Biochemist: Which surface does this minibinder cover on the VOC domain-containing protein from Entotheonella?

The target sequence, possibly a single domain, is MTVTVHAYISVTDLERGIAFYGQALGLSLRRRLDDDWAELDGASVPIFLLVRDRDPQSAGWTVHLDFLTDDLEASERRAREAGAELVREFQARVWGRMANMMDPFGNPFDLIEMAPGGYDRIQYPKQSG

The starting binder is MHEEIKRMQKGDKIVLLLKNLENGHYVVAVIDLKKKHLRLILIKGSEEEAKRVSEFAAEEHFN

Modelled complex:
């Protein structure tokens, strides 16, 4: 079965959105329609930036993007230099580490670094047969 | 265009593993139908790595 998955991100300014996601995450502009929306390439899904007022009563889905990285410190620094904020200290888990980020438009996203040594230590911590 | 590789579900909670057929990247979609939450984990690694992430995500999501 095949599907098409797109991600939509609301921004307050299209040019700032394109610049931020290019600088922070290396996404490149594929196409745009005036100052209304832009499609970005480089992620595992097409990412669309839409310009619209923040709606304090949004009844839609809450969508959260996680981006895997092999260098959490470098990725977090790159995102911050592009305008993101680190919301809290890096979170450590058995599976790895996570940076909780906020883009300049109020959209949260995470950077995720998986633990060195692979997943074998995480998948089956206990077994009794 | 994405191909569904794997689907795991417990009630209103769904985890999908998807392959982007244009660039070969993977997505793990973590879905809560009741709360209307969608988390997309974007993975540029191997299918084996993406499968392991999907299973880990499912374990956390369903428990």
């Amino acid at each position: 079965m095949t599907v098409t998955v797109h991600a939509y991100i609301s921004v307050t300014d299209l040019e700032r959105g394109i610049a931020f996601y290019g600088q922070a995450l290396g996404l490149s502009l594929r196409r745009r329609l005036d100052d209304d929306w832009a499609e970005l390439d480089g992620a595992s899904v097409p990412i669309f930036l839409l310009v619209r007022d923040r709606d304090p009563q949004s009844a839609g889905w809450t969508v959260h993007l996680d981006f895997l990285t092999d260098d959490l410190e470098a990725s977090e620094r790159r995102a911050r230099e592009a305008g993101a904020e680190l919301v809290r200290e890096f979170q450590a888990r058995v599976w790895g580490r996570m940076a909780n980020m906020m883009d300049p438009f109020g959209n949260p996203f995470d950077l995720i670094e998986m633990a060195p040594g692979g997943y074998d230590r995480i998948q089956y911590p206990k077994q009794s047969g | 265009m994405h191909e569904e590789i794997k689907r795991m579900q417990k009630g209103d909670k769904i985890v999908l593993l998807l392959k982007n057929l244009e660039n070969g990247h993977y997505v793990v979609a973590v879905i809560d139908l009741k709360k209307k939450h969608l988390r997309l984990i974007l993975i540029k690694g191997s299918e084996e790595e993406a499968k392991r992430v999907s299973e880990f995500a499912a374990e956390e999501h369903f428990n």

Structural biologist: It covers the target's N-terminal segment, the loop around Ser44 and the strand from Thr62 to Leu68, which pairs with the binder's fourth strand. The binder's helix reaches target Trp95. All structures and outcomes here are computed, not measured.

Biochemist: The first step mutates the binder's fourth strand and helix with p.Lys36Trp/p.Phe56Arg. What happens?

Structural biologist: The modelled interaction gets much weaker. Binder Lys36 lies against target Trp61 and makes a backbone hydrogen bond with Thr62, while binder Phe56 meets Trp95. The variant has no reliable placement, and either mutation could be responsible.

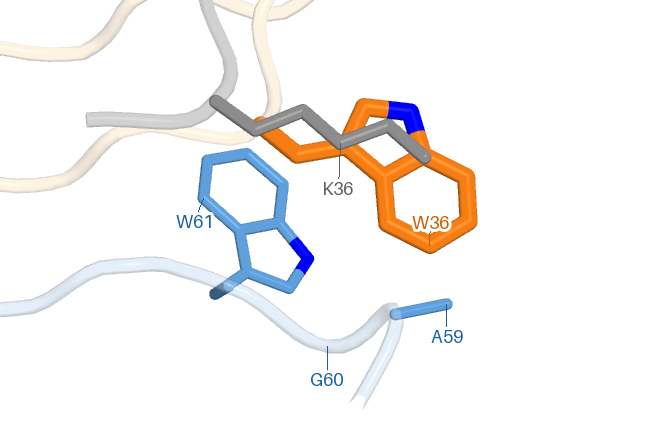
Binder p.Lys36Trp near target Gly60 and Trp61, with the old side chain gray, the new one orange and target residues blue. Each close-up shows one of several predicted models, with close polar atoms joined by dashes; the description keeps to bonds found in a majority of the models.

Biochemist: What about p.Val53Ile, in the helix?

Structural biologist: It is predicted to diminish binding. Valine has no steady partner and isoleucine reaches target Tyr119, but binder Leu42 loses its backbone bond with target Leu68. The added bulk may disturb the strand pairing.

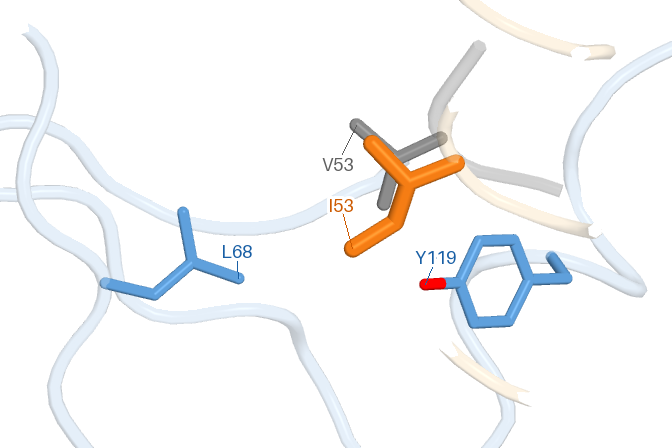
Binder p.Val53Ile with target Leu68 and Tyr119.

Biochemist: And p.Leu40Ile/p.Phe56Met?

Structural biologist: Predicted binding falls sharply. Binder Leu40, in the fourth strand, touches target Val5 and Leu65 and bonds to the backbone of His64 and Asp66. Isoleucine's different branching might fit poorly, but the ring at binder position 56 goes too, and the new pose is too uncertain to explain the loss.

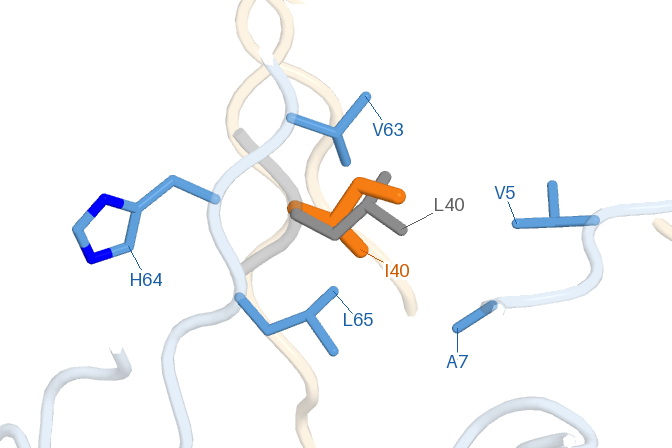
Binder p.Leu40Ile with target Val5, Val63 and Leu65.

Biochemist: How does p.Asp32Ser/p.Glu49Leu fare, in the third strand and helix?

Structural biologist: The modelled interaction gets stronger, and this becomes the parent sequence. Binder Glu49 only grazes target Leu68, whereas leucine settles against it, a plausible hydrophobic match. Binder position 32 skims Trp61 either way. The gain comes despite binder Glu4 and Leu18 losing contacts with target Met1 and Val3, and neither mutation can be credited alone.

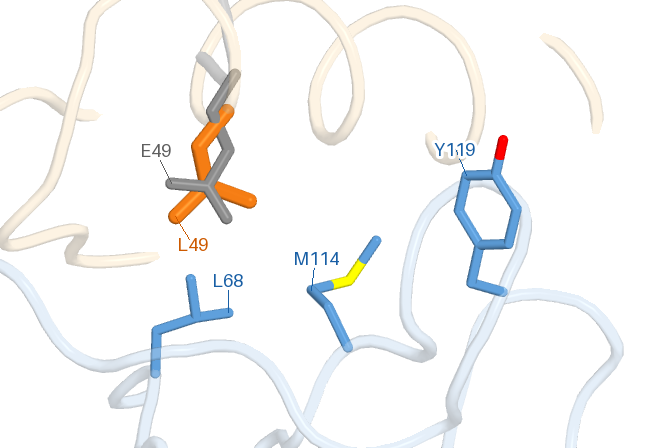
Binder p.Glu49Leu with target Leu68, Met114 and Tyr119.

Biochemist: Then p.Lys36Ile/p.Leu49Phe?

Structural biologist: That pair is predicted to diminish binding greatly. In the parent sequence, Lys36 lies along target Gly60 and Trp61, and Leu49 against Leu68. A branched residue replaces the flexible lysine and a ring replaces the leucine, but with no dependable pose their effects cannot be separated.

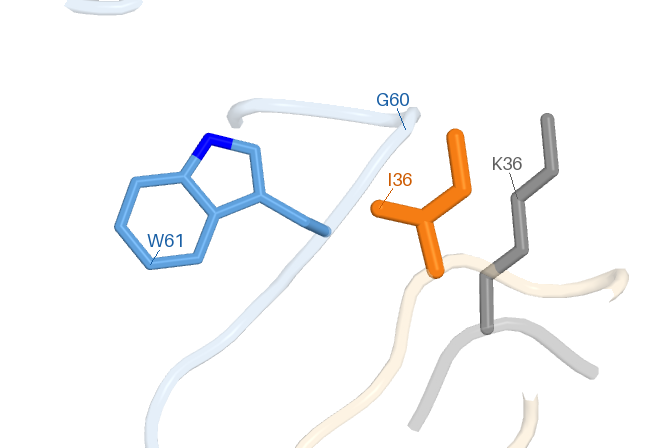
Binder p.Lys36Ile with target Gly60 and Trp61.

Biochemist: What comes of p.Val27Phe/p.Phe56Val?

Structural biologist: A weaker modelled interaction. In the third strand, binder Phe27 keeps valine's contacts with target Ser44 and Val45 and adds Val5. Binder Val56 keeps Trp95 but loses Met114. Binder His2 gains target Thr4 yet loses its hydrogen bond to the Ser44 backbone, perhaps because the new ring crowds that area.

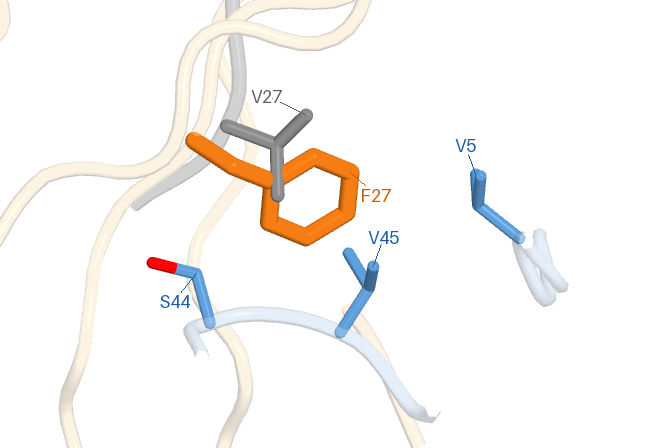
Binder p.Val27Phe with target Val5, Ser44 and Val45.

Biochemist: And p.His37Trp, in the fourth strand?

Structural biologist: Predicted binding declines. Histidine only brushes target Trp61 and Thr62, while tryptophan rests against Thr62, and binder Glu4 regains its backbone bond with target Met1. These contacts don't explain the decline.

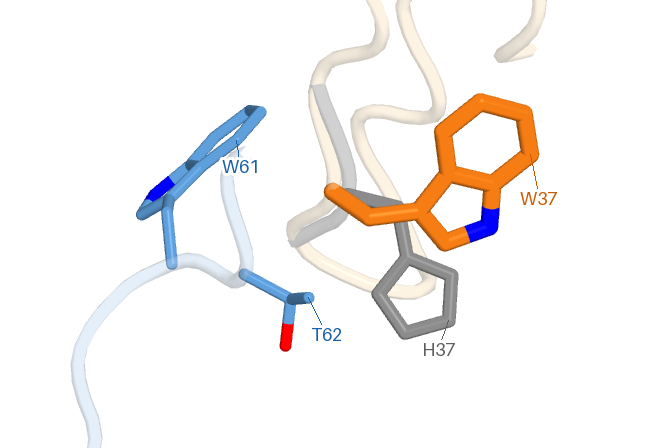
Binder p.His37Trp with target Trp61 and Thr62.

Biochemist: What does reversing a helix charge with p.Arg52Glu do?

Structural biologist: The modelled interaction is essentially unchanged, so the parent sequence stays. Arginine has no consistent partner here, and glutamate only skims target Ala115 and Gly117. This charge seems to matter little.

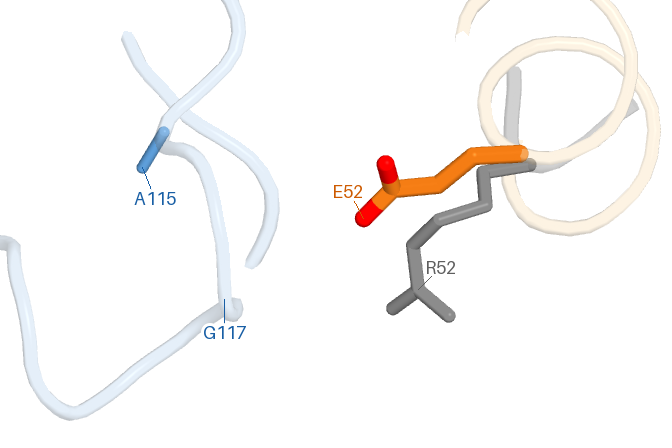
Binder p.Arg52Glu with target Ala115 and Gly117.

Biochemist: How about p.Leu40Tyr?

Structural biologist: The modelled interaction gets far weaker, with no convincing pose. Binder Leu40 meets target Leu65 in the middle of the paired strands. Together with the earlier isoleucine variant, this suggests that the site needs leucine's particular shape as well as its hydrophobicity.

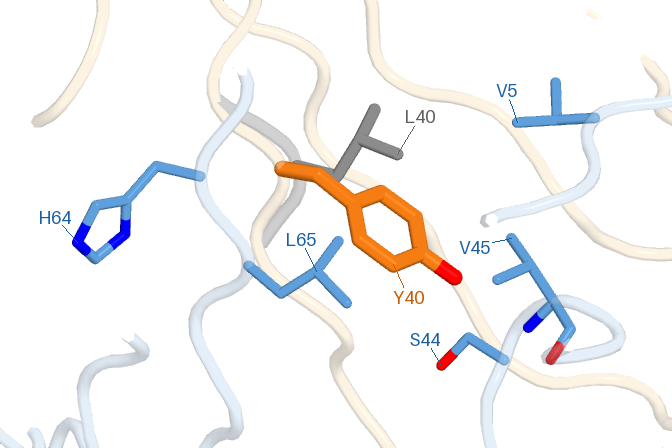
Binder p.Leu40Tyr overlaid on the parent pose, with target Val5, Val45 and Leu65.

Biochemist: And p.Lys36Tyr?

Structural biologist: This alone is predicted to diminish binding severely. Lysine's fit along target Gly60 and Trp61 gives way to an unresolved placement. Variants with tryptophan or isoleucine here fare similarly, though each carries another mutation, so the site may need a slender, flexible or positively charged side chain.

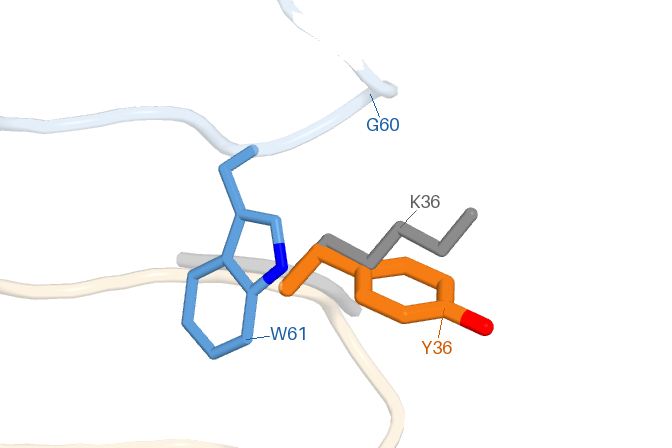
Binder p.Lys36Tyr with target Gly60 and Trp61.

Biochemist: What about p.Arg39Leu, also in the fourth strand?

Structural biologist: Predicted binding drops steeply. Binder Arg39 hydrogen-bonds to target His64 and forms salt bridges with Asp66 and Asp110. Leucine can supply neither kind of bond, which probably explains why the binder finds no settled position.

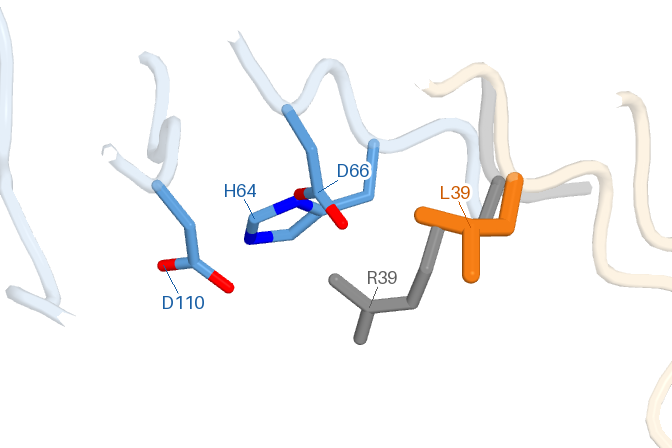
Binder p.Arg39Leu overlaid on the parent pose, with target His64, Asp66 and Asp110.

Biochemist: And p.Arg39Asp?

Structural biologist: Again the modelled interaction gets much weaker, without a trustworthy pose. Aspartate is short and would bring negative charge toward target Asp66 and Asp110. Since neutral leucine also fares badly, losing arginine's reach and positive charge is the likely common cause.

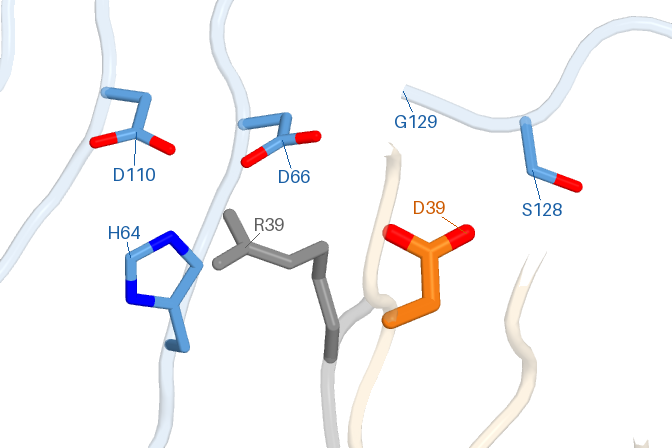
Binder p.Arg39Asp with target His64, Asp66 and Asp110.

Biochemist: What follows from p.His2Tyr/p.Glu60Arg, in the first strand and helix?

Structural biologist: A large loss of predicted binding. Binder His2 nestles against target Val3 and Val5 and bonds to their backbones. Tyrosine keeps the bond to Ser44 but trades those contacts for Thr4, Val45 and Pro46. Binder Glu60 accepts a hydrogen bond from Trp95, which arginine merely brushes. Either loss could matter.

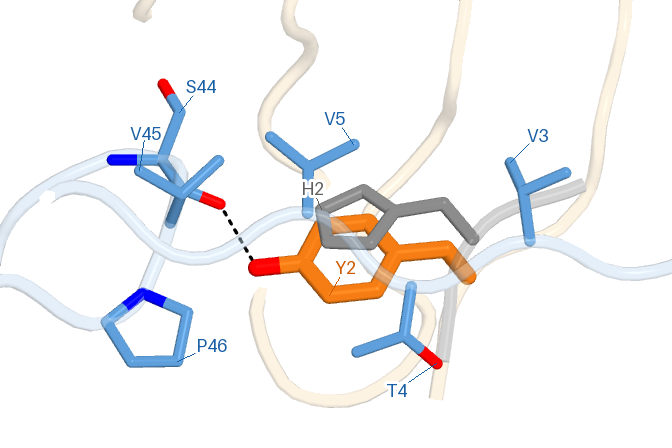
Binder p.His2Tyr with target Val3, Val5, Ser44 and Pro46.

Biochemist: What does p.Phe56Val do by itself?

Structural biologist: It is predicted to boost binding and joins the parent sequence. Valine keeps target Trp95 and Met114 and adds Tyr119, while binder Glu4 recovers its bond with target Met1. A compact hydrophobic residue may let the helix sit better. This also points to p.Val27Phe as the liability in their earlier pairing.

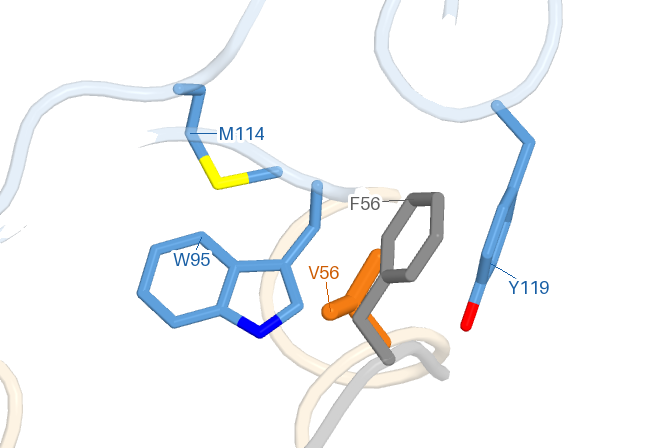
Binder p.Phe56Val with target Trp95, Met114 and Tyr119.

Biochemist: And p.Leu18Gln/p.Ser32Gly, in the second and third strands?

Structural biologist: The modelled interaction weakens drastically, leaving no credible pose. Binder Leu18 only grazes target Val3 and Val5, and Ser32 grazes Trp61, so the contacts explain little. A polar replacement for leucine, or a flexible glycine in a strand, might unsettle the binder's own fold.

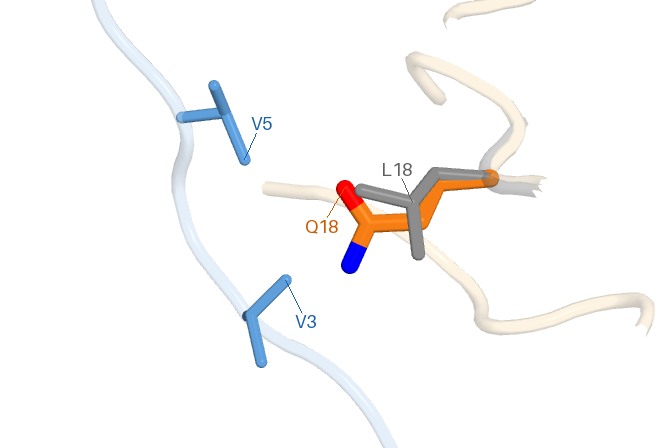
Binder p.Leu18Gln overlaid on the parent pose, with target Val3 and Val5.

Biochemist: What about p.His25Leu/p.Leu38Met, in the third and fourth strands?

Structural biologist: Together they are predicted to boost binding, and both are carried forward. Binder Leu25 keeps histidine's contact with target Ser44 and adds the nonpolar Ala43. Binder Met38 retains the backbone bonds with Thr62 and His64 but gives up leucine's contacts with Trp61 and Val63. Nearby, binder His37 gains hydrogen bonds to Thr62 and Leu40 reaches Val63, though Leu42 leaves Ser44. The strand may seat better, but which mutation helps is unresolved.

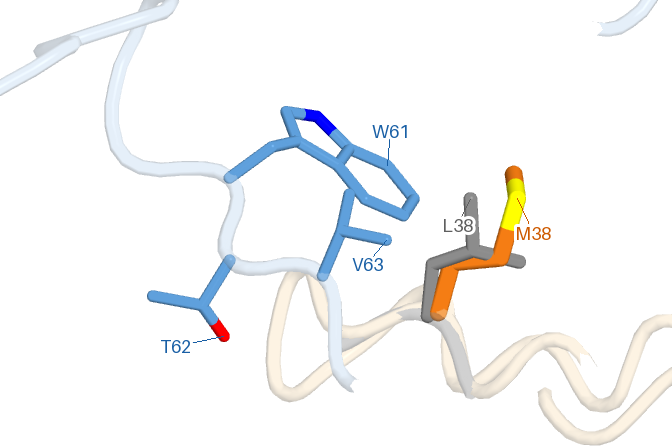
Binder p.Leu38Met with target Trp61, Thr62 and Val63.

Biochemist: And p.His37Tyr/p.Lys44Thr?

Structural biologist: Predicted binding is much poorer, and the placement becomes uncertain. Binder His37 hydrogen-bonds to target Thr62, and Lys44, in a loop, to the Gly42 backbone. Tyrosine and the shorter threonine may not reproduce those bonds. Like the tryptophan variant, this suggests that larger rings suit binder position 37 poorly, although the loop mutation clouds the comparison.

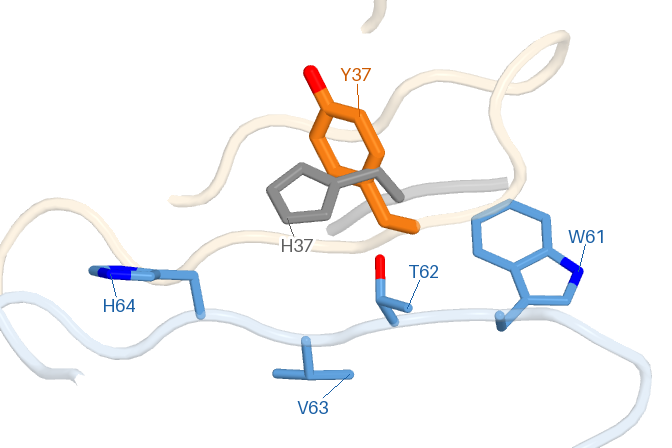
Binder p.His37Tyr overlaid on the parent pose, with target Trp61, Thr62 and His64.

Biochemist: Which design comes out best overall?

Structural biologist: The one carrying p.His25Leu/p.Asp32Ser/p.Leu38Met/p.Glu49Leu/p.Phe56Val. Its modelled interaction is far stronger than at the start, and its interface is confidently predicted.

Its sequence is MHEEIKRMQKGDKIVLLLKNLENGLYVVAVISLKKKHMRLILIKGSEELAKRVSEVAAEEHFN

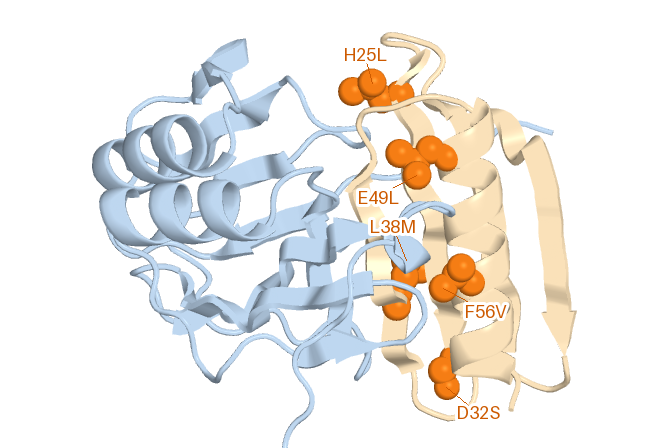
The final complex, with the target pale blue, the binder pale orange and side chains that differ from the start as orange spheres.

Biochemist: So what does this target want from a binder?

Structural biologist: The predictions favor a strand paired with target Thr62 through Leu68. Along it, the binder needs a slender Lys36 beside Trp61, a hydrogen-bonding His37 at Thr62, a positive Arg39 facing Asp66 and Asp110, and a hydrophobic Leu40 against Val5, Val63 and Leu65.

Around that strand, they favor modest hydrophobic side chains: binder Val56 against Trp95 and, on evidence from paired mutations, Leu49 against Leu68 and Leu25 beside Ala43. The best design also keeps binder His2 bonded to the target's N-terminal segment and Glu60 to Trp95.

They disfavor larger rings at binder positions 27, 36, 37 and 40, extra bulk at 53, and removal of Arg39. An added contact is no guarantee of stronger predicted binding, particularly when an existing hydrogen bond is lost along the way.